The target is a putative phage metallopeptidase domain-containing protein from Thermoprotei.

Target sequence: MRENIVSRIRYEPARDVESLARDIVSKLGMNWIRLDNVGFIRSYGSRSSAVARIYGLPRVFQSAFGLEPLYVIEVISEKYDSLQFERKVEVLIHELLHIPSNFSGGLRPHGRIVNGARVKKLARIYFMKKGS

Starting minibinder sequence: SREALDELLEEILQRFGKEERKRAFIIFAMQLATVVEEYAEGRISEEEFRRDAEEAIDAASNLVEENLGKEAAEEFVREVEKKLS

The predicted pose of the binder on its target:
């Protein structure tokens, strides 16, 4: 069972995703997000059905290694790269909304703040400001 | 549960994650915590959970094998899967 998993995921920095995320945070005023503590990567060869994922550094690892809270946003090349730009913006807004206001390394659950309706609303605001 | 995940991560840190391997286990911990949370929220199926968790485990296991040999890597996989089942 385990032996049949031969995925060789390759990661690389995602500078395009970072640039877009910085613009989103700026235009939407998402001031709790410390972007210097957020990494952006692109993966190749993932078998996940997700388009993108966000990872937060668990507290036990923060304590054990003396690290601040950190996040990584991954886009899965096979699902993300061919999206229309509007969809890429929605994907990133969704991931960024998971970052809680205290920037703890934890993730905000889906619900009142992280949901599809709020993502679409914020995307409309982003595009209104981008076109100005 | 989140408490079970924290126990597993602490155990991994104690046994495998100290010195020159720490960056890899930091990434593994980040990936696994996310997959567990997505499953707990019902956003991914059990099949998707298994696939995504296995992907994270395999990446970490390859690094264990490179640094500590095949037997250590097999022990790592057994311990993680035992806790996740």
């Amino acid at each position: 069972m385990r032996e049949n998993i031969v995925s060789r995921i390759r990661y690389e920095p995602a500078r395009d995703v970072e640039s877009l995320a910085r613009d989103i945070v700026s235009k939407l005023g998402m001031n709790w997000i410390r972007l210097d503590n957020v990494g952006f990567i692109r993966s190749y060869g993932s078998r996940s059905s997700a388009v993108a994922r966000i990872y937060g550094l668990p507290r036990v690892f923060q304590s054990a290694f003396g690290l601040e809270p950190l996040y990584v946003i991954e886009v899965i090349s096979e699902k993300y790269d061919s999206l229309q730009f509007e969809r890429k913006v929605e994907v990133l807004i969704h991931e960024l909304l998971h970052i809680p206001s205290n920037f703890s390394g934890g993730l905000r659950p889906h619900g009142r703040i992280v949901n599809g309706a709020r993502v679409k609303k914020l995307a409309r605001i982003y595009f209104m400001k981008k076109g100005s | 549960s989140r408490e079970a995940l924290d126990e597993l991560l602490e155990e991994i840190l104690q046994r495998f994650g100290k010195e020159e391997r720490k960056r890899a286990f930091i990434i593994f911990a980040m990936q696994l915590a996310t997959v567990v949370e997505e499953y707990a929220e019902g956003r991914i199926s059990e099949e998707e959970f298994r696939r995504d968790a296995e992907e994270a485990i395999d990446a970490a296991s390859n690094l264990v094998e490179e640094n500590l040999g095949k037997e250590a890597a097999e022990e790592f996989v057994r311990e993680v899967e035992k806790k996740l089942s």

The structures and binding effects here are all model predictions, so experiments might show something different.

The first mutant, S61→A, removed a hydroxyl from the binder's third helix, at a position with no steady hold on the target. The predicted complex was less stable. No reliable binding pose emerged, which the contacts did not explain, and the starting design remained the parent sequence.

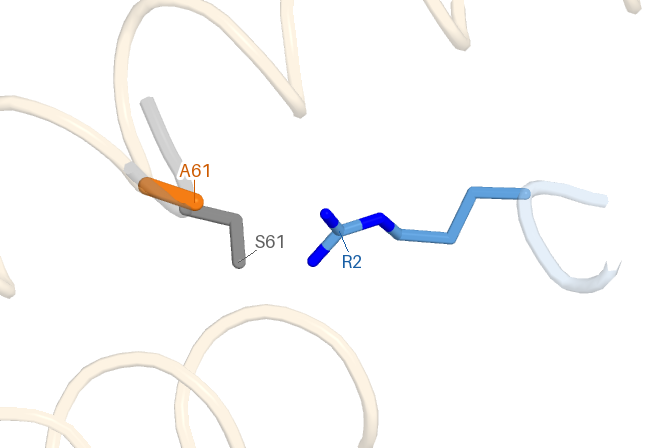
S61→A near the target's R2, with the old side chain gray, the new one orange and target residues blue. The close-ups each come from a single predicted structure, whose polar contacts are dashed; a bond that most other predictions lack is treated as absent in the text.

Next came L13→V + M30→F + Q31→Y + E55→Q. L13 had touched the target's F61 and F65, M30 had lain against its Y55–L57, Y71 and V72, and Q31 had hydrogen-bonded to its Y11. E55 had formed a salt bridge with the target's R53 and hydrogen bonds to its S46 and R47 backbone. Predicted affinity fell, and the mutant was dropped. Its pose was uncertain, so crowding by the new rings and loss of the salt bridge were only possible causes.

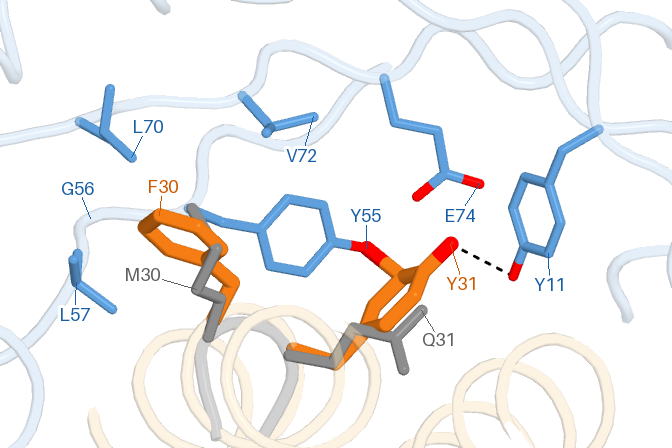
M30→F and Q31→Y among the target's Y11, Y55, G56, L57, L70, V72 and E74.

L13→Y + E37→N + R43→A + E55→R revisited two of those positions. Of the others, E37 had grazed the target's L107 and R43 had hydrogen-bonded to its H110. This binder was predicted to be less potent and was discarded. It had no dependable pose, though R55 may have been repelled by the target's R53.

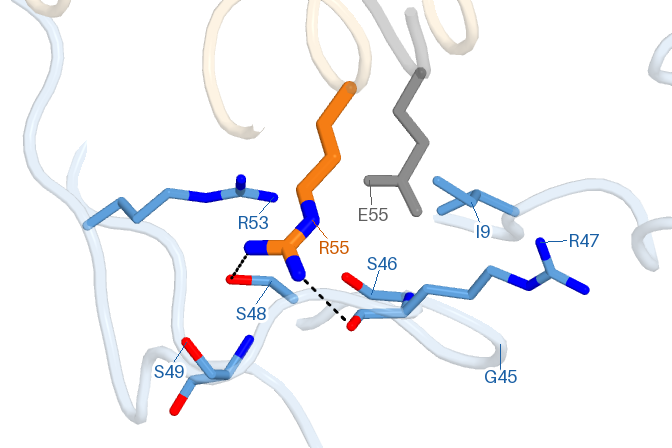
E55→R beside the target's I9, G45–S49 and R53.

Q31→M + R51→G replaced the glutamine bonded to the target's Y11 and an arginine bonded to the backbone of its R47. Computed affinity turned out lower, leaving the parent sequence in place. The binding mode was unresolved; glycine may have loosened the third helix as well as removing a contact.

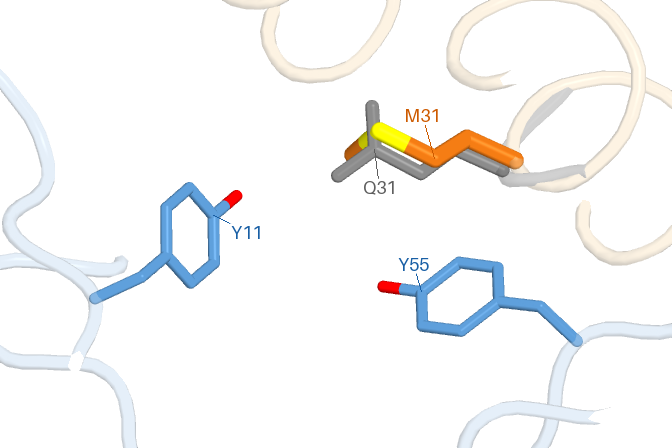
Q31→M beside the target's Y11 and Y55.

E10→I changed a first-helix glutamate that had rested on the target's V60. The mutation boosted predicted affinity and was carried forward. The binder shifted, with I10 covering the target's V60, F61, A64 and F65. Binder residues D6 and Q14 joined that patch, while L9, K22 and I26 gave up some contacts. A branched hydrocarbon probably suited this greasy surface better than a charge had.

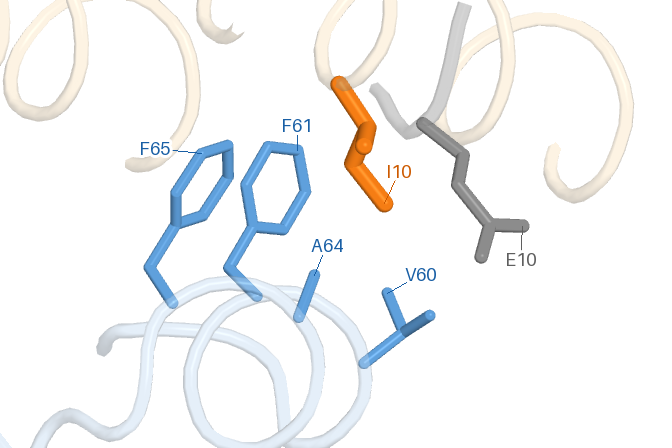
E10→I at the target's V60, F61, A64 and F65, with the old binder laid onto the new pose.

In I26→S + R51→A, the isoleucine had only brushed the target's L57 and L67, while the arginine had been bonded to its R47 backbone. The model showed a large loss in affinity relative to the parent sequence, which stayed. No convincing pose formed, perhaps because shortening both side chains removed support from the fold and the interface.

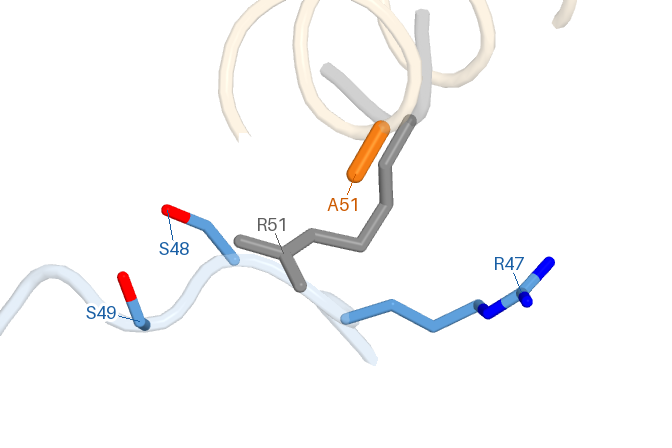
R51→A near the target's R47, S48 and S49.

E41→A + E55→S removed two acids. E41 had no lasting target contact by then, whereas E55 still held the target's S46, R47 and R53. The modelled complex was far less stable, and the mutant was set aside. The pose was again uncertain, but a short, neutral serine could hardly have replaced the salt bridge.

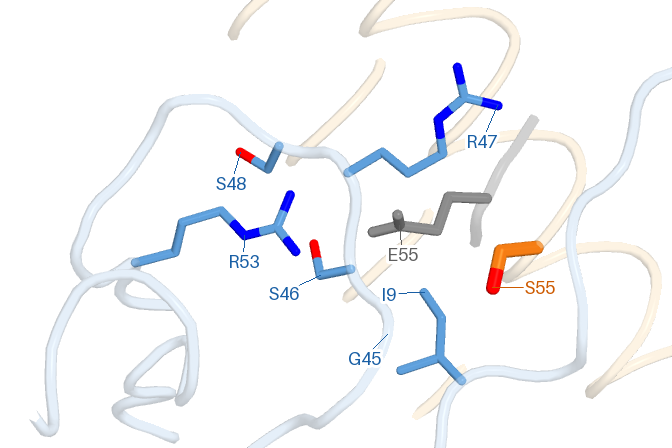
E55→S beside the target's I9, G45–S48 and R53.

E7→Q + A33→S altered a glutamate with no steady target contact and an alanine that skimmed the target's P58. Predicted affinity improved, and both mutations were kept. Neither new residue added a contact. Elsewhere, the binder's R51 gained a hydrogen bond to the target's S49 and its N62 lost one to the target's R8, an exchange that offered no clear explanation.

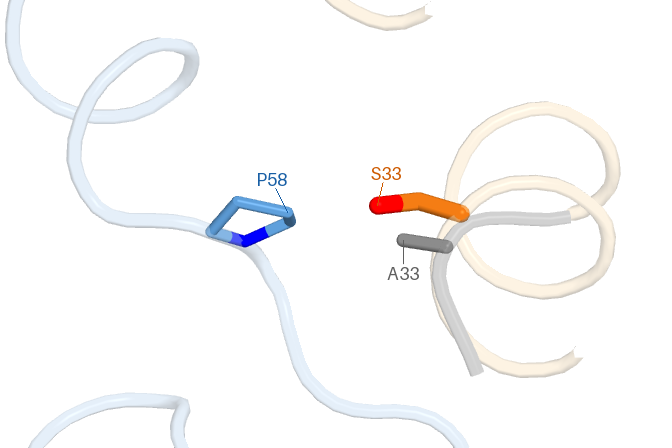
A33→S next to the target's P58.

L9→W enlarged a first-helix residue lying against the target's F61. It rendered the binder less potent in the prediction and was not retained. W9 still reached only F61. The binder's E81 gained a salt bridge to the target's R2, but its M30 lost the target's V72, suggesting that the bulky ring disturbed the fit.

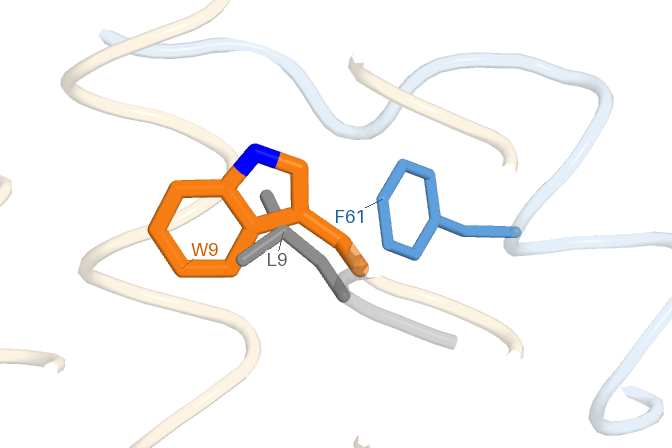
L9→W against the target's F61.

I10→F + F28→G + Q31→A + E48→D changed residues across three helices. I10 had covered the target's hydrophobic patch, F28 had touched its Y11, Q31 was now hydrogen-bonded to its Y55, and E48 had grazed its S49. Predicted affinity came out lower, so the parent sequence stood. F10 missed the target's V60, G28 lost Y11, and A31 touched Y55 without the bond. Those losses probably outweighed a new hydrogen bond from D48 to the target's S49.

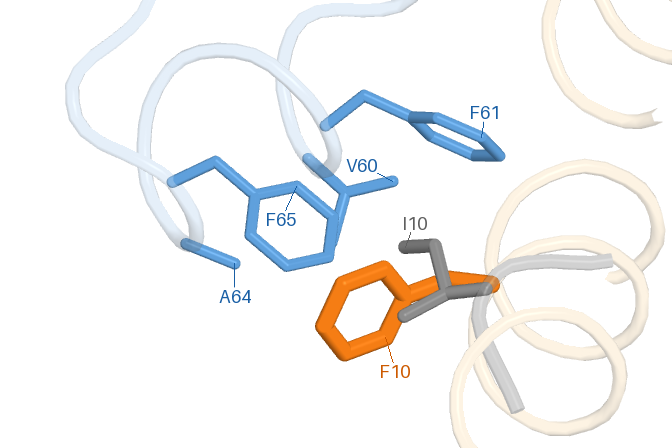
I10→F at the target's V60, F61, A64 and F65.

R43→Q shortened a loop residue that now made only glancing contact with the target's P109. The mutation raised computed affinity and entered the parent sequence. Q43 settled against P109 and hydrogen-bonded to both the backbone and side chain of the target's H110, while the binder's T34 gained a bond to the target's G56 backbone. The shorter polar group seemed to fit this loop better.

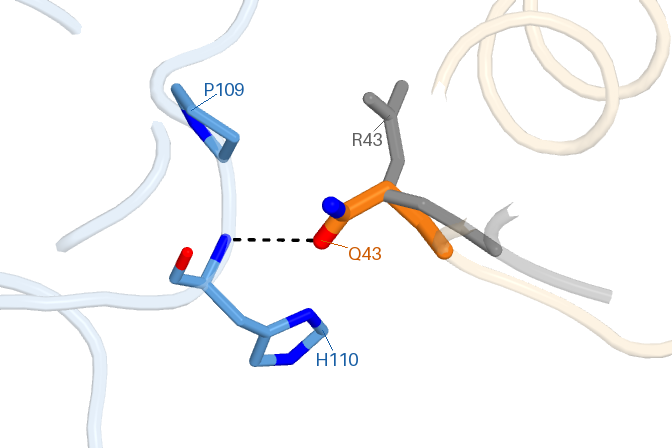
R43→Q beside the target's P109 and H110.

Q31→M then returned on its own, replacing the glutamine bonded to the target's Y55. Predicted affinity was about level with the parent sequence, which kept Q31. Methionine lay against the target's Y11 and Y55, apparently making up in packing for the lost hydrogen bond. This made R51→G the likelier cause of the earlier pair's decline, although the background had changed.

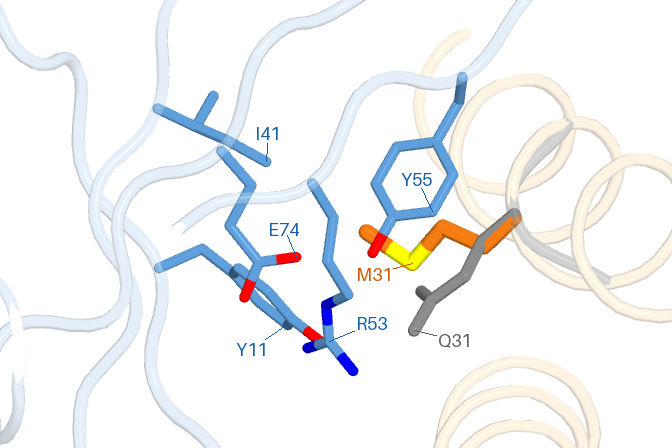
Q31→M among the target's Y11, I41, R53, Y55 and E74.

Q31→K + E48→R put positive charges in place of that same glutamine and the glutamate bordering the target's S49. The predicted complex was more stable, and both mutations were adopted. K31 kept contact with the target's Y55, hydrogen-bonded to its Y11 and formed a salt bridge with its E74, despite the like charge of its R53 nearby. R48 made only light contacts. The salt bridge may have helped, but neither mutation was tested alone.

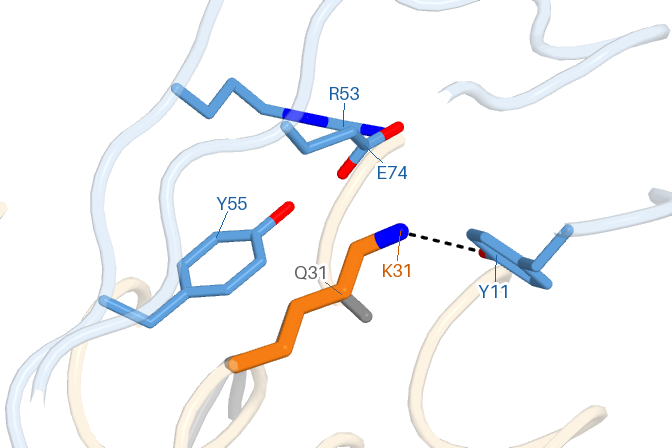
Q31→K among the target's Y11, R53, Y55 and E74.

Q14→R + F28→R + K31→M + Q43→E followed. Q14 had touched the target's F65, F28 its Y11, K31 its Y11, Y55 and E74, and Q43 its P109 and H110. Computed affinity improved, and this mutant became the parent sequence. R14, R28 and E43 preserved their predecessors' contacts, while M31 gave up the salt bridge and hydrogen bond to rest on both tyrosines. Removing a positive charge near the target's R53 may have helped, but no single mutation could be credited.

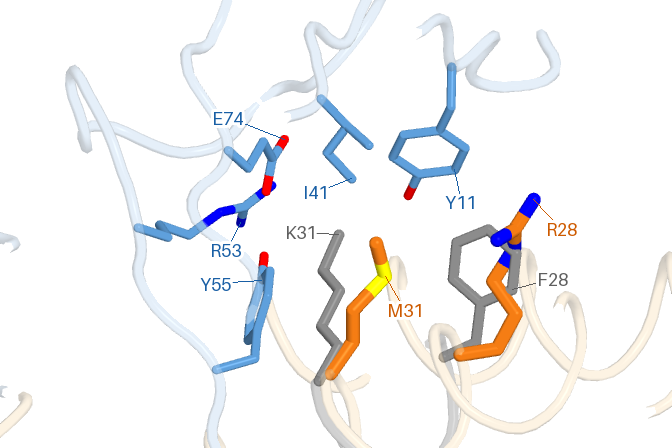
K31→M and F28→R near the target's Y11, I41, R53, Y55 and E74.

In L13→Q + R51→K + E66→S + E81→Q, L13 had leaned on the target's F65 and R51 on its R47. E66 had no steady contact, and E81 had just reached the target's R2. The binder was predicted to be much less potent, and the mutations were dropped. Q13 still touched F65, but K51 only grazed R47 and Q81 lost R2. These changes seemed small for such a fall, though a polar Q13 may have suited its aromatic neighbor poorly.

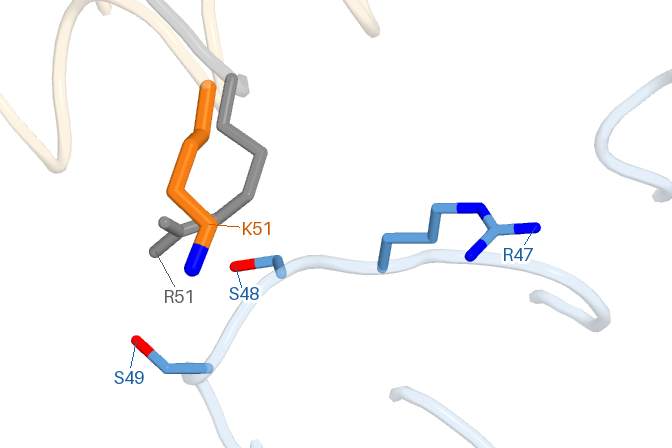
R51→K near the target's R47, S48 and S49.

D6→L + E43→Q swapped an aspartate lying on the target's P58, V60 and F61, and the glutamate holding its P109 and H110. Predicted affinity was essentially unchanged, so the parent sequence remained. Both replacements kept the same contacts, and the binder's L13 regained the target's F61. Neither acid's charge appeared essential.

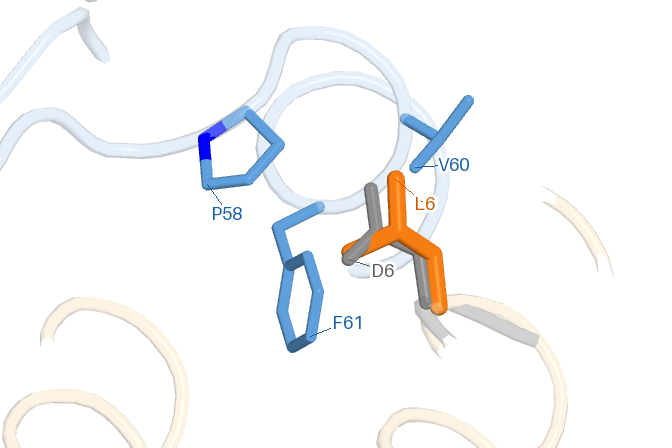
D6→L against the target's P58, V60 and F61.

The best design was therefore the one reached with Q14→R + F28→R + K31→M + Q43→E. It had a confidently modelled interface and far better predicted binding than the start, from which it differed by E7→Q + E10→I + Q14→R + F28→R + Q31→M + A33→S + R43→E + E48→R.

Final sequence: SREALDQLLIEILRRFGKEERKRAFIIRAMMLSTVVEEYAEGEISEERFRRDAEEAIDAASNLVEENLGKEAAEEFVREVEKKLS

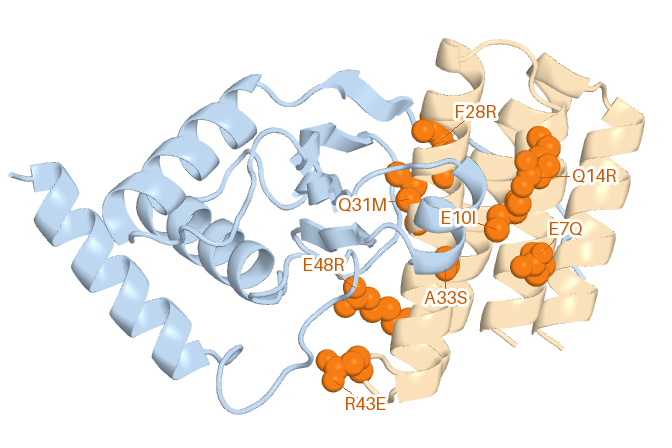
The final complex, with the target pale blue, the binder pale orange and side chains that differ from the start as orange spheres.

The predictions favored covering the target's V60, F61, A64 and F65 with medium-sized hydrophobic side chains: isoleucine at binder position 10, flanked by leucines at 9 and 13. On the second helix, they favored keeping M30 against the target's Y55–L57 and L70–V72, with a long, flexible residue such as methionine at 31 against its Y11 and Y55. At binder position 43, glutamine or glutamate supplied hydrogen bonds to the target's H110. On the third helix, the favored designs kept E55 paired with the target's R53 and R51 beside its R47.

The predictions argued against tryptophan at binder position 9 and, less explicably, alanine at 61. Every mutant that replaced L13, R51 or E55 also fared worse, although always with other mutations alongside, so those three look worth preserving without being individually proven necessary.